Q: The target is a cysteine-rich CPCC domain-containing protein from Bacillota, with this sequence: MKYTCPCCGYRTLGEEPPRTYDICEICFWEDDGIQFSDPDCIGGANIPSLRQAQKNFIVFGACEERCIEFVRKPNEKDEKDPNWKRIDFQVLK

The starting binder is a nanobody of 115 residues: QLQLVESGGGLVQAGGSMRLSCAASRNIIRMVVGWHRQAPGKQRELVAKIELTVTDYADSVKGRFTISRDNTKNTVYLQMNSLKVEDTAVYYCAAWREFSGYHYWGQGTQVTVSS

The two are predicted to dock like this:
């Protein structure tokens, strides 16, 4: 069973967040417990915060620019969690 | 926590080659991983490091040592060629994050280069 990556929303993680240190193969986000709990925390396992990494993924397909060569594009076999939403789109108004 | 275990050390003649391994208890691709060495009576020194695809070497080992990794095995290697007697030391694997002062260390493995 694969678990939802909090950065890209795809079910790529082998263990359920938080604090697994698992790395998403699609966006390369590492599951850092502090950054999971505080989406504005910068400089954990990932340099950008979770909020910024979600924006980065939309723009260039990775959690941060230096990880672009390690990611892969989602394909038809990947499952996106229908209940996952970007942090900035969860807050309306 | 992270545990690191070095292996591959031993006795080798000058001019020889040796490959050290550092096995990690979890995925370390997002960390800086470095090989350090400490000769008797000397301070521990960084000889090679890798972060993602970027490698860096001490001047004393450039062209002779190569750091690499196999992410499917959570393992980082140090290939040491053209070994010299002055390369004799305990070699330690370390892993850290760029913005953290905390380093995880292995137990060390002895490399002895005889003339």
């Amino acid at each position: 069973m694969k678990y939802t990556c909090p950065c890209c929303g795809y079910r790529t993680l082998g263990e359920e967040p938080p604090r697994t240190y698992d790395i998403c193969e699609i966006c390369f986000w590492e599951d850092d417990g502090i950054q999971f709990s505080d989406p504005d925390c910068i400089g954990g396992a990932n340099i950008p915060s979770l909020r910024q990494a979600q924006k980065n993924f939309i723009v260039f397909g990775a959690c941060e620019e230096r990880c672009i060569e390690f990611v892969r594009k989602p394909n038809e076999k990947d499952e996106k969690d229908p209940n996952w939403k970007r942090i900035d789109f969860q807050v309306l108004k | 926590q992270l545990q690191l275990v070095e292996s591959g050390g031993g006795l080798v003649q000058a001019g020889g080659s040796m490959r050290l391994s550092c096995a990690a208890s979890r995925n370390i691709i997002r960390m800086v991983v470095g090989w350090h060495r400490q000769a008797p009576g000397k301070q521990r020194e960084l000889v090679a490091k890798i972060e993602l695809t970027v490698t860096d070497y001490a001047d004393s080992v450039k062209g002779r040592f190569t750091i690499s990794r196999d992410n499917t095995k959570n393992t980082v290697y140090l290939q040491m060629n053209s070994l010299k007697v002055e390369d004799t030391a305990v070699y330690y694997c370390a892993a850290w994050r760029e913005f953290s002062g905390y380093h995880y260390w292995g137990q060390g493995t002895q490399v002895t280069v005889s003339s």

Where do they meet?

A: Every structure and binding verdict here comes from a prediction, not a measurement. The modelled site includes the target's strand residues Y21, I23, F28 and E30, a loop from G43 to I47, E64 in another loop, and the helical residues R66, C67, E69 and F70. The binder's CDR1 lies mainly against the strands, CDR2 meets the helical part, and CDR3 reaches E30 and the loop around A45. Numbering is sequential along each chain and follows no antibody scheme.

Q: The first variant has L to N at position 52, in CDR2, where leucine rests against the target's R66 and F70. Tell me plainly whether that is predicted to help or harm binding.

A: It harms predicted binding severely. The variant cannot be placed on the target with confidence. A small polar amide is probably a poor substitute for leucine against an aromatic ring and the hydrocarbon stem of an arginine.

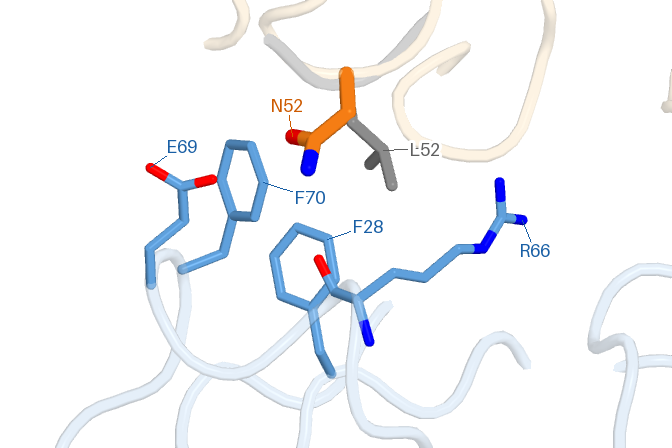
L to N at position 52, overlaid on the earlier design's pose, with the old side chain gray, the new one orange, and target residues F28, R66, E69 and F70 blue. Dashes in these pictures mark polar contacts in a single prediction; some don't hold up in repeat predictions, and the text doesn't count them.

Q: In CDR3, F99 only grazes the target's G43 and I47. Is F to S at position 99 expected to improve binding, or is it a liability?

A: Neither; it's predicted to be about neutral, so F99 stays. Serine forms a hydrogen bond to the backbone of G43, which may simply replace one modest contact with another.

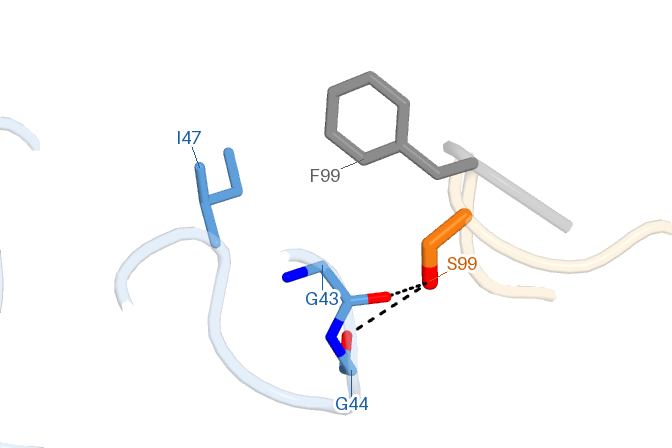
F to S at position 99, beside target residues G43, G44 and I47.

Q: R30, in CDR1, lies against the target's I23, F28, E30 and N46. It hydrogen-bonds to N46 and the F28 backbone, forms a salt bridge with E64, and sits near the positive R66. R to K at position 30: keep or toss, on predicted binding?

A: Keep; predicted binding improves, making this the best design so far. Lysine retains both hydrogen bonds, the salt bridge and the packing against I23 and F28. It no longer presses on E30 or N46 and, in this model, is clear of R66. Its compact amine may fit among these partners more easily than arginine's broad guanidinium group.

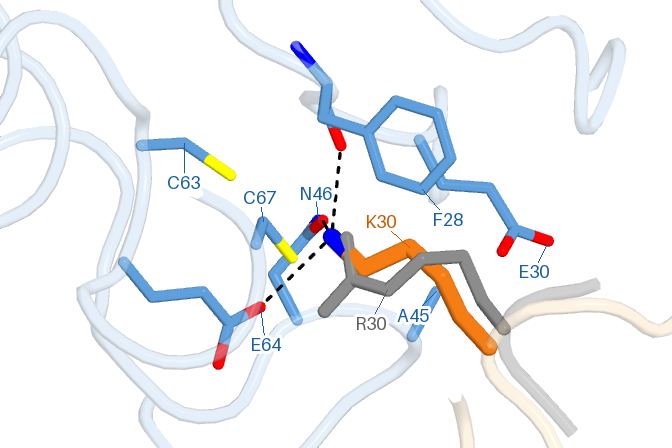
R to K at position 30, among target residues including F28, E30, N46 and E64.

Q: With K30 carried forward, take T to R at position 53. This CDR2 threonine hydrogen-bonds to the target's E69 and touches F70. Is the variant likely to gain or lose affinity?

A: Likely neither; predicted affinity holds, and T53 stays. Arginine lies against both residues and forms a salt bridge with E69. The cost of immobilizing a long, well-hydrated side chain may offset that attraction.

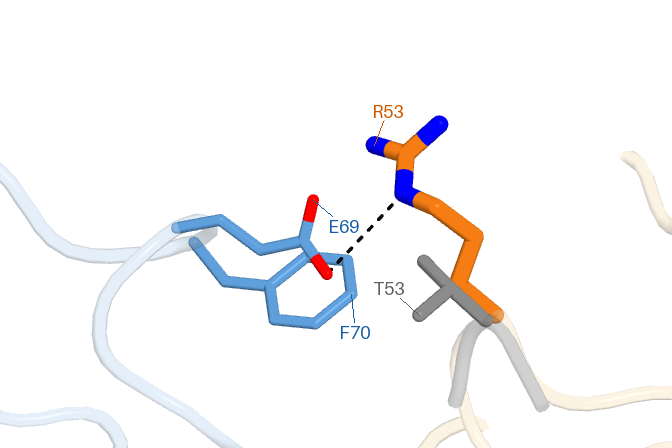
T to R at position 53, beside target residues E69 and F70.

Q: Back to the binder's L52, which leans on the target's R66 and F70. Would L to G at position 52 give me a better predicted binder than I have now?

A: No, a far worse one by prediction. Glycine hardly reaches F70, and the binder's T53 loses its contact with that ring too. The binder's K30 gains a backbone hydrogen bond with R66 but also comes near its positive charge. Lost hydrophobic packing is the likely cause, perhaps compounded by a floppier CDR2.

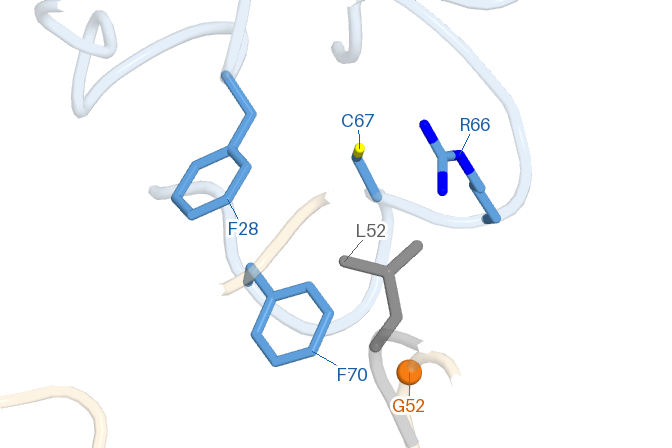
L to G at position 52, with target residues F28, R66, C67 and F70.

Q: In CDR3, R97 makes a salt bridge with the target's E30 and touches A45. Classify predicted binding after R to Y at position 97 as increased, decreased or unchanged.

A: Increased in the prediction, so Y97 joins K30 in the best design so far. Tyrosine hydrogen-bonds to E30 and fits against E30, G44 and A45. Its ring plausibly covers these small loop residues better while preserving a polar link to the glutamate.

Other contacts shift too. The binder's N27 gains a hydrogen bond to the backbone of target Y21, and its I29 trades target F70 for I23. Its T53 loses the hydrogen bond to target E69, and its K30 now sits near target R66.

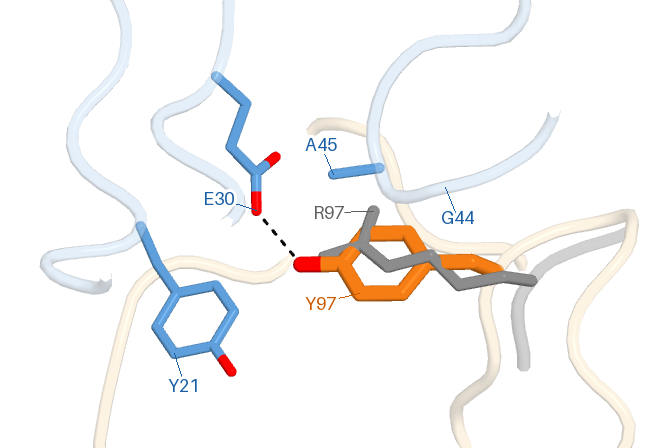
R to Y at position 97, with target residues Y21, E30, G44 and A45.

Q: In that design, L52 still contacts the target's R66 and F70. Does L to M at position 52 help or harm modelled binding?

A: Neither, really; modelled binding is similar, and leucine stays. Methionine keeps both contacts and also reaches the target's F28 and C67, while the binder's I29 moves from I23 back to F70. Either hydrophobic side chain seems to fill the space adequately.

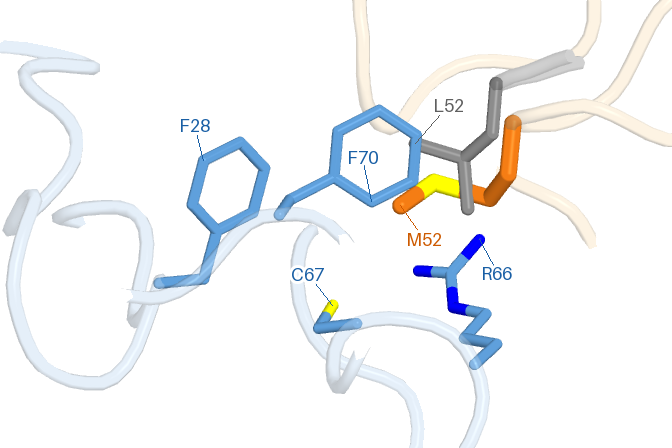
L to M at position 52, with target residues F28, R66, C67 and F70.

Q: The binder's K30 touches the target's I23 and F28, hydrogen-bonds to N46 and the F28 backbone, and pairs with E64. Is K to D at position 30 a predicted improvement or a liability?

A: It's a serious predicted liability, and no reliable bound arrangement emerges. Aspartate is short, cannot donate those hydrogen bonds, and would probably be repelled by E64.

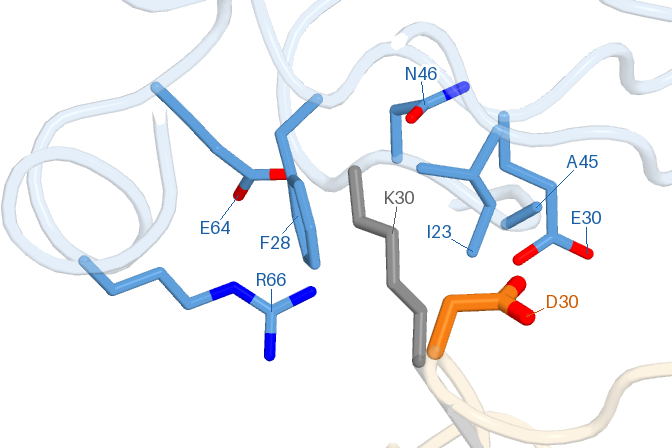
K to D at position 30, overlaid on the earlier design's pose, with target residues including F28, N46 and E64.

Q: The binder's T53 now touches only the target's F70. T to V at position 53: keep or toss, going by the predictions?

A: Either. Computed binding is essentially unaffected, and threonine stays. Valine has nearly the same shape and makes the same contact, suggesting that the hydroxyl is dispensable.

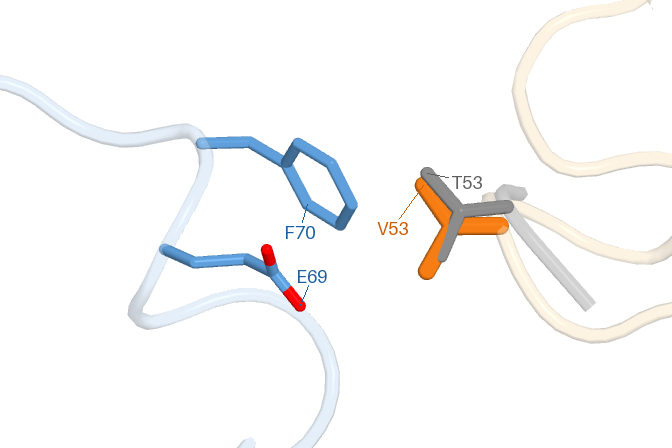
T to V at position 53, beside target residues E69 and F70.

Q: Consider K to I at position 30, where lysine combines packing against the target's I23 and F28 with its hydrogen bonds and salt bridge. Is affinity expected to rise or fall?

A: It's expected to fall sharply, with no dependable placement on the target. Isoleucine offers hydrocarbon, but it is branched and has no charged tip. Hydrophobic character alone apparently cannot replace lysine's reach and polar bonds.

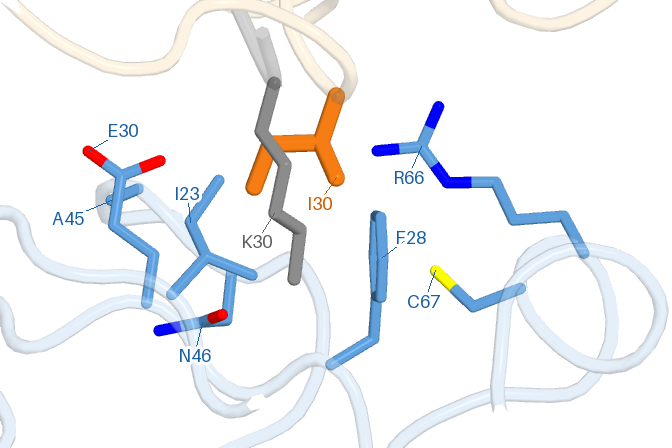
K to I at position 30, with target residues including I23, F28 and N46.

Q: Would L to Q at position 52, replacing the leucine against the target's R66 and F70, give me a better predicted binder?

A: No, it's predicted to be much worse. Glutamine still contacts both residues and even hydrogen-bonds to the R66 backbone, though the binder's I29 and T53 lose their packing against I23 and F70, respectively. Since similarly sized methionine is tolerated, the likely problem is burying a polar amide on a hydrophobic patch.

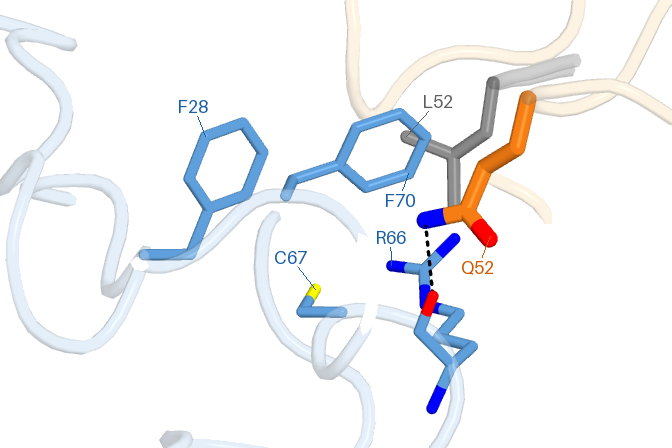
L to Q at position 52, with target residues F28, R66, C67 and F70.

Q: In CDR1, I29 rests on the target's I23 and F28. With I to M at position 29, is computed binding increased, decreased or unchanged?

A: Computed binding is about unchanged, so isoleucine stays. Methionine keeps F28 and exchanges I23 for F70. The binder also loses N27's hydrogen bond to target Y21 and Y97's contact with target G44. This hydrophobic surface seems to allow more than one packing arrangement.

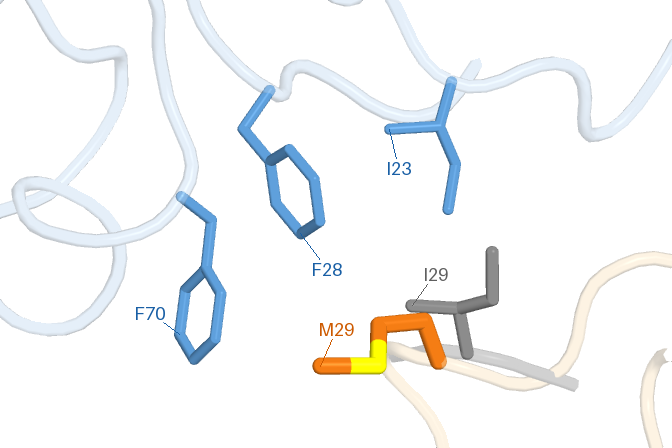
I to M at position 29, with target residues I23, F28 and F70.

Q: The binder's Y97 hydrogen-bonds to the target's E30 and covers G44 and A45. Does Y to D at position 97 help or harm predicted binding?

A: It harms predicted binding greatly. Aspartate makes only glancing contact with G44. The mutation removes the ring's packing and probably brings an unwelcome negative charge near E30.

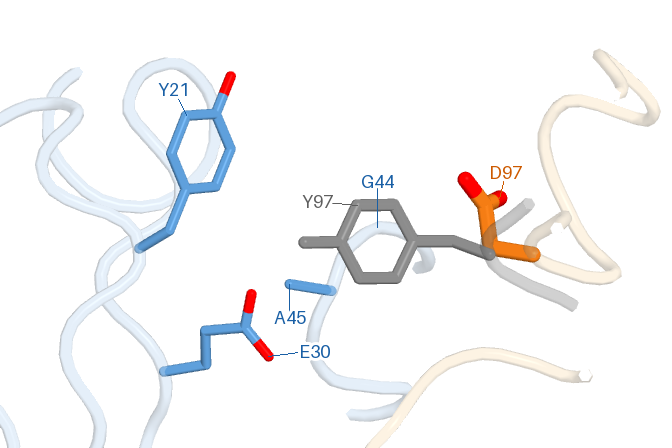
Y to D at position 97, with target residues Y21, E30, G44 and A45.

Q: T to S at position 53 trims a methyl from the threonine touching the target's F70. Is that expected to improve binding, or is it a liability?

A: Neither; the prediction is neutral, and T53 remains. Serine gives up F70 and hydrogen-bonds to the target's E69, apparently an even trade.

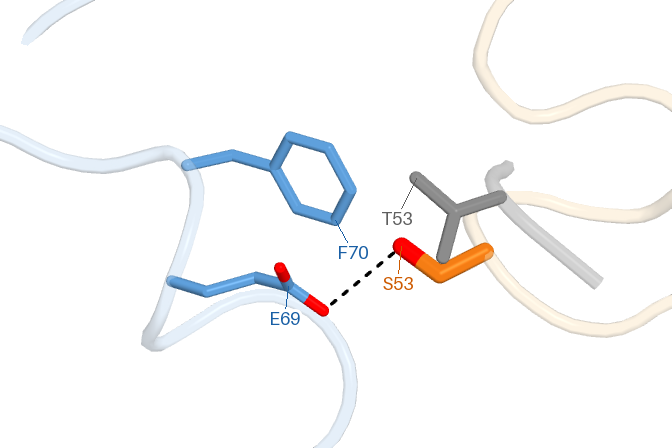
T to S at position 53, beside target residues E69 and F70.

Q: Y to P at position 97 replaces the tyrosine lying against the target's E30, G44 and A45. Keep or toss, on predicted binding?

A: Toss; predicted binding worsens by a wide margin. Proline merely brushes the target's G43 and G44, and the hydrogen bond to E30 is gone. It probably lacks the reach and may also distort the CDR3 backbone.

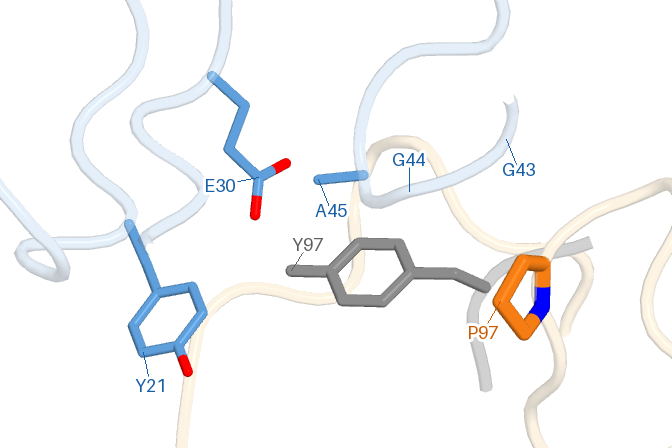
Y to P at position 97, with target residues including E30, G43, G44 and A45.

Q: K to G at position 30 removes the side chain that contacts the target's I23, F28, N46 and E64. Is this variant likely to gain or lose affinity?

A: It's predicted to lose a great deal, and its position on the target becomes uncertain. Glycine adds neither bulk nor a negative charge, which suggests that losing lysine's interactions is costly in itself, although added flexibility could contribute.

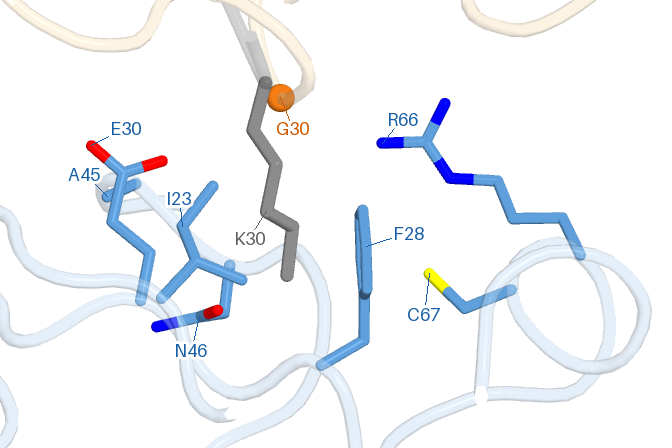
K to G at position 30, with target residues including I23, F28 and N46.

Q: Which design ranks best overall?

A: The one combining R to K at position 30 with R to Y at position 97. It is predicted to bind far better than the start, with a confidently modelled interface: QLQLVESGGGLVQAGGSMRLSCAASRNIIKMVVGWHRQAPGKQRELVAKIELTVTDYADSVKGRFTISRDNTKNTVYLQMNSLKVEDTAVYYCAAWYEFSGYHYWGQGTQVTVSS

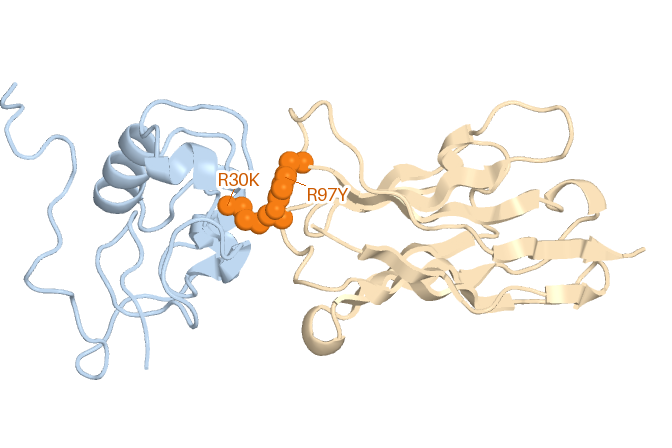
The whole final complex, with the target pale blue, the binder pale orange, and the mutated side chains K30 and Y97 as orange spheres.

Q: What does this target want from a binder?

A: The predictions favor an anchor in each CDR. At binder position 30, they favor a long, positive hydrogen-bond donor reaching the target's N46, E64 and F28 backbone, with lysine ahead of arginine. At 52, they favor a sizeable hydrophobic side chain, leucine or methionine, against the target's R66 and F70. At 97, tyrosine fares best of those tried, bonding to the target's E30 while covering G44 and A45.

Binder positions 29, 53 and 99 tolerate the mutations tried, and new salt bridges or hydrogen bonds at the latter two bring no clear predicted gain. The predictions argue against aspartate, isoleucine or glycine at 30, polar amides or glycine at 52, and aspartate or proline at 97.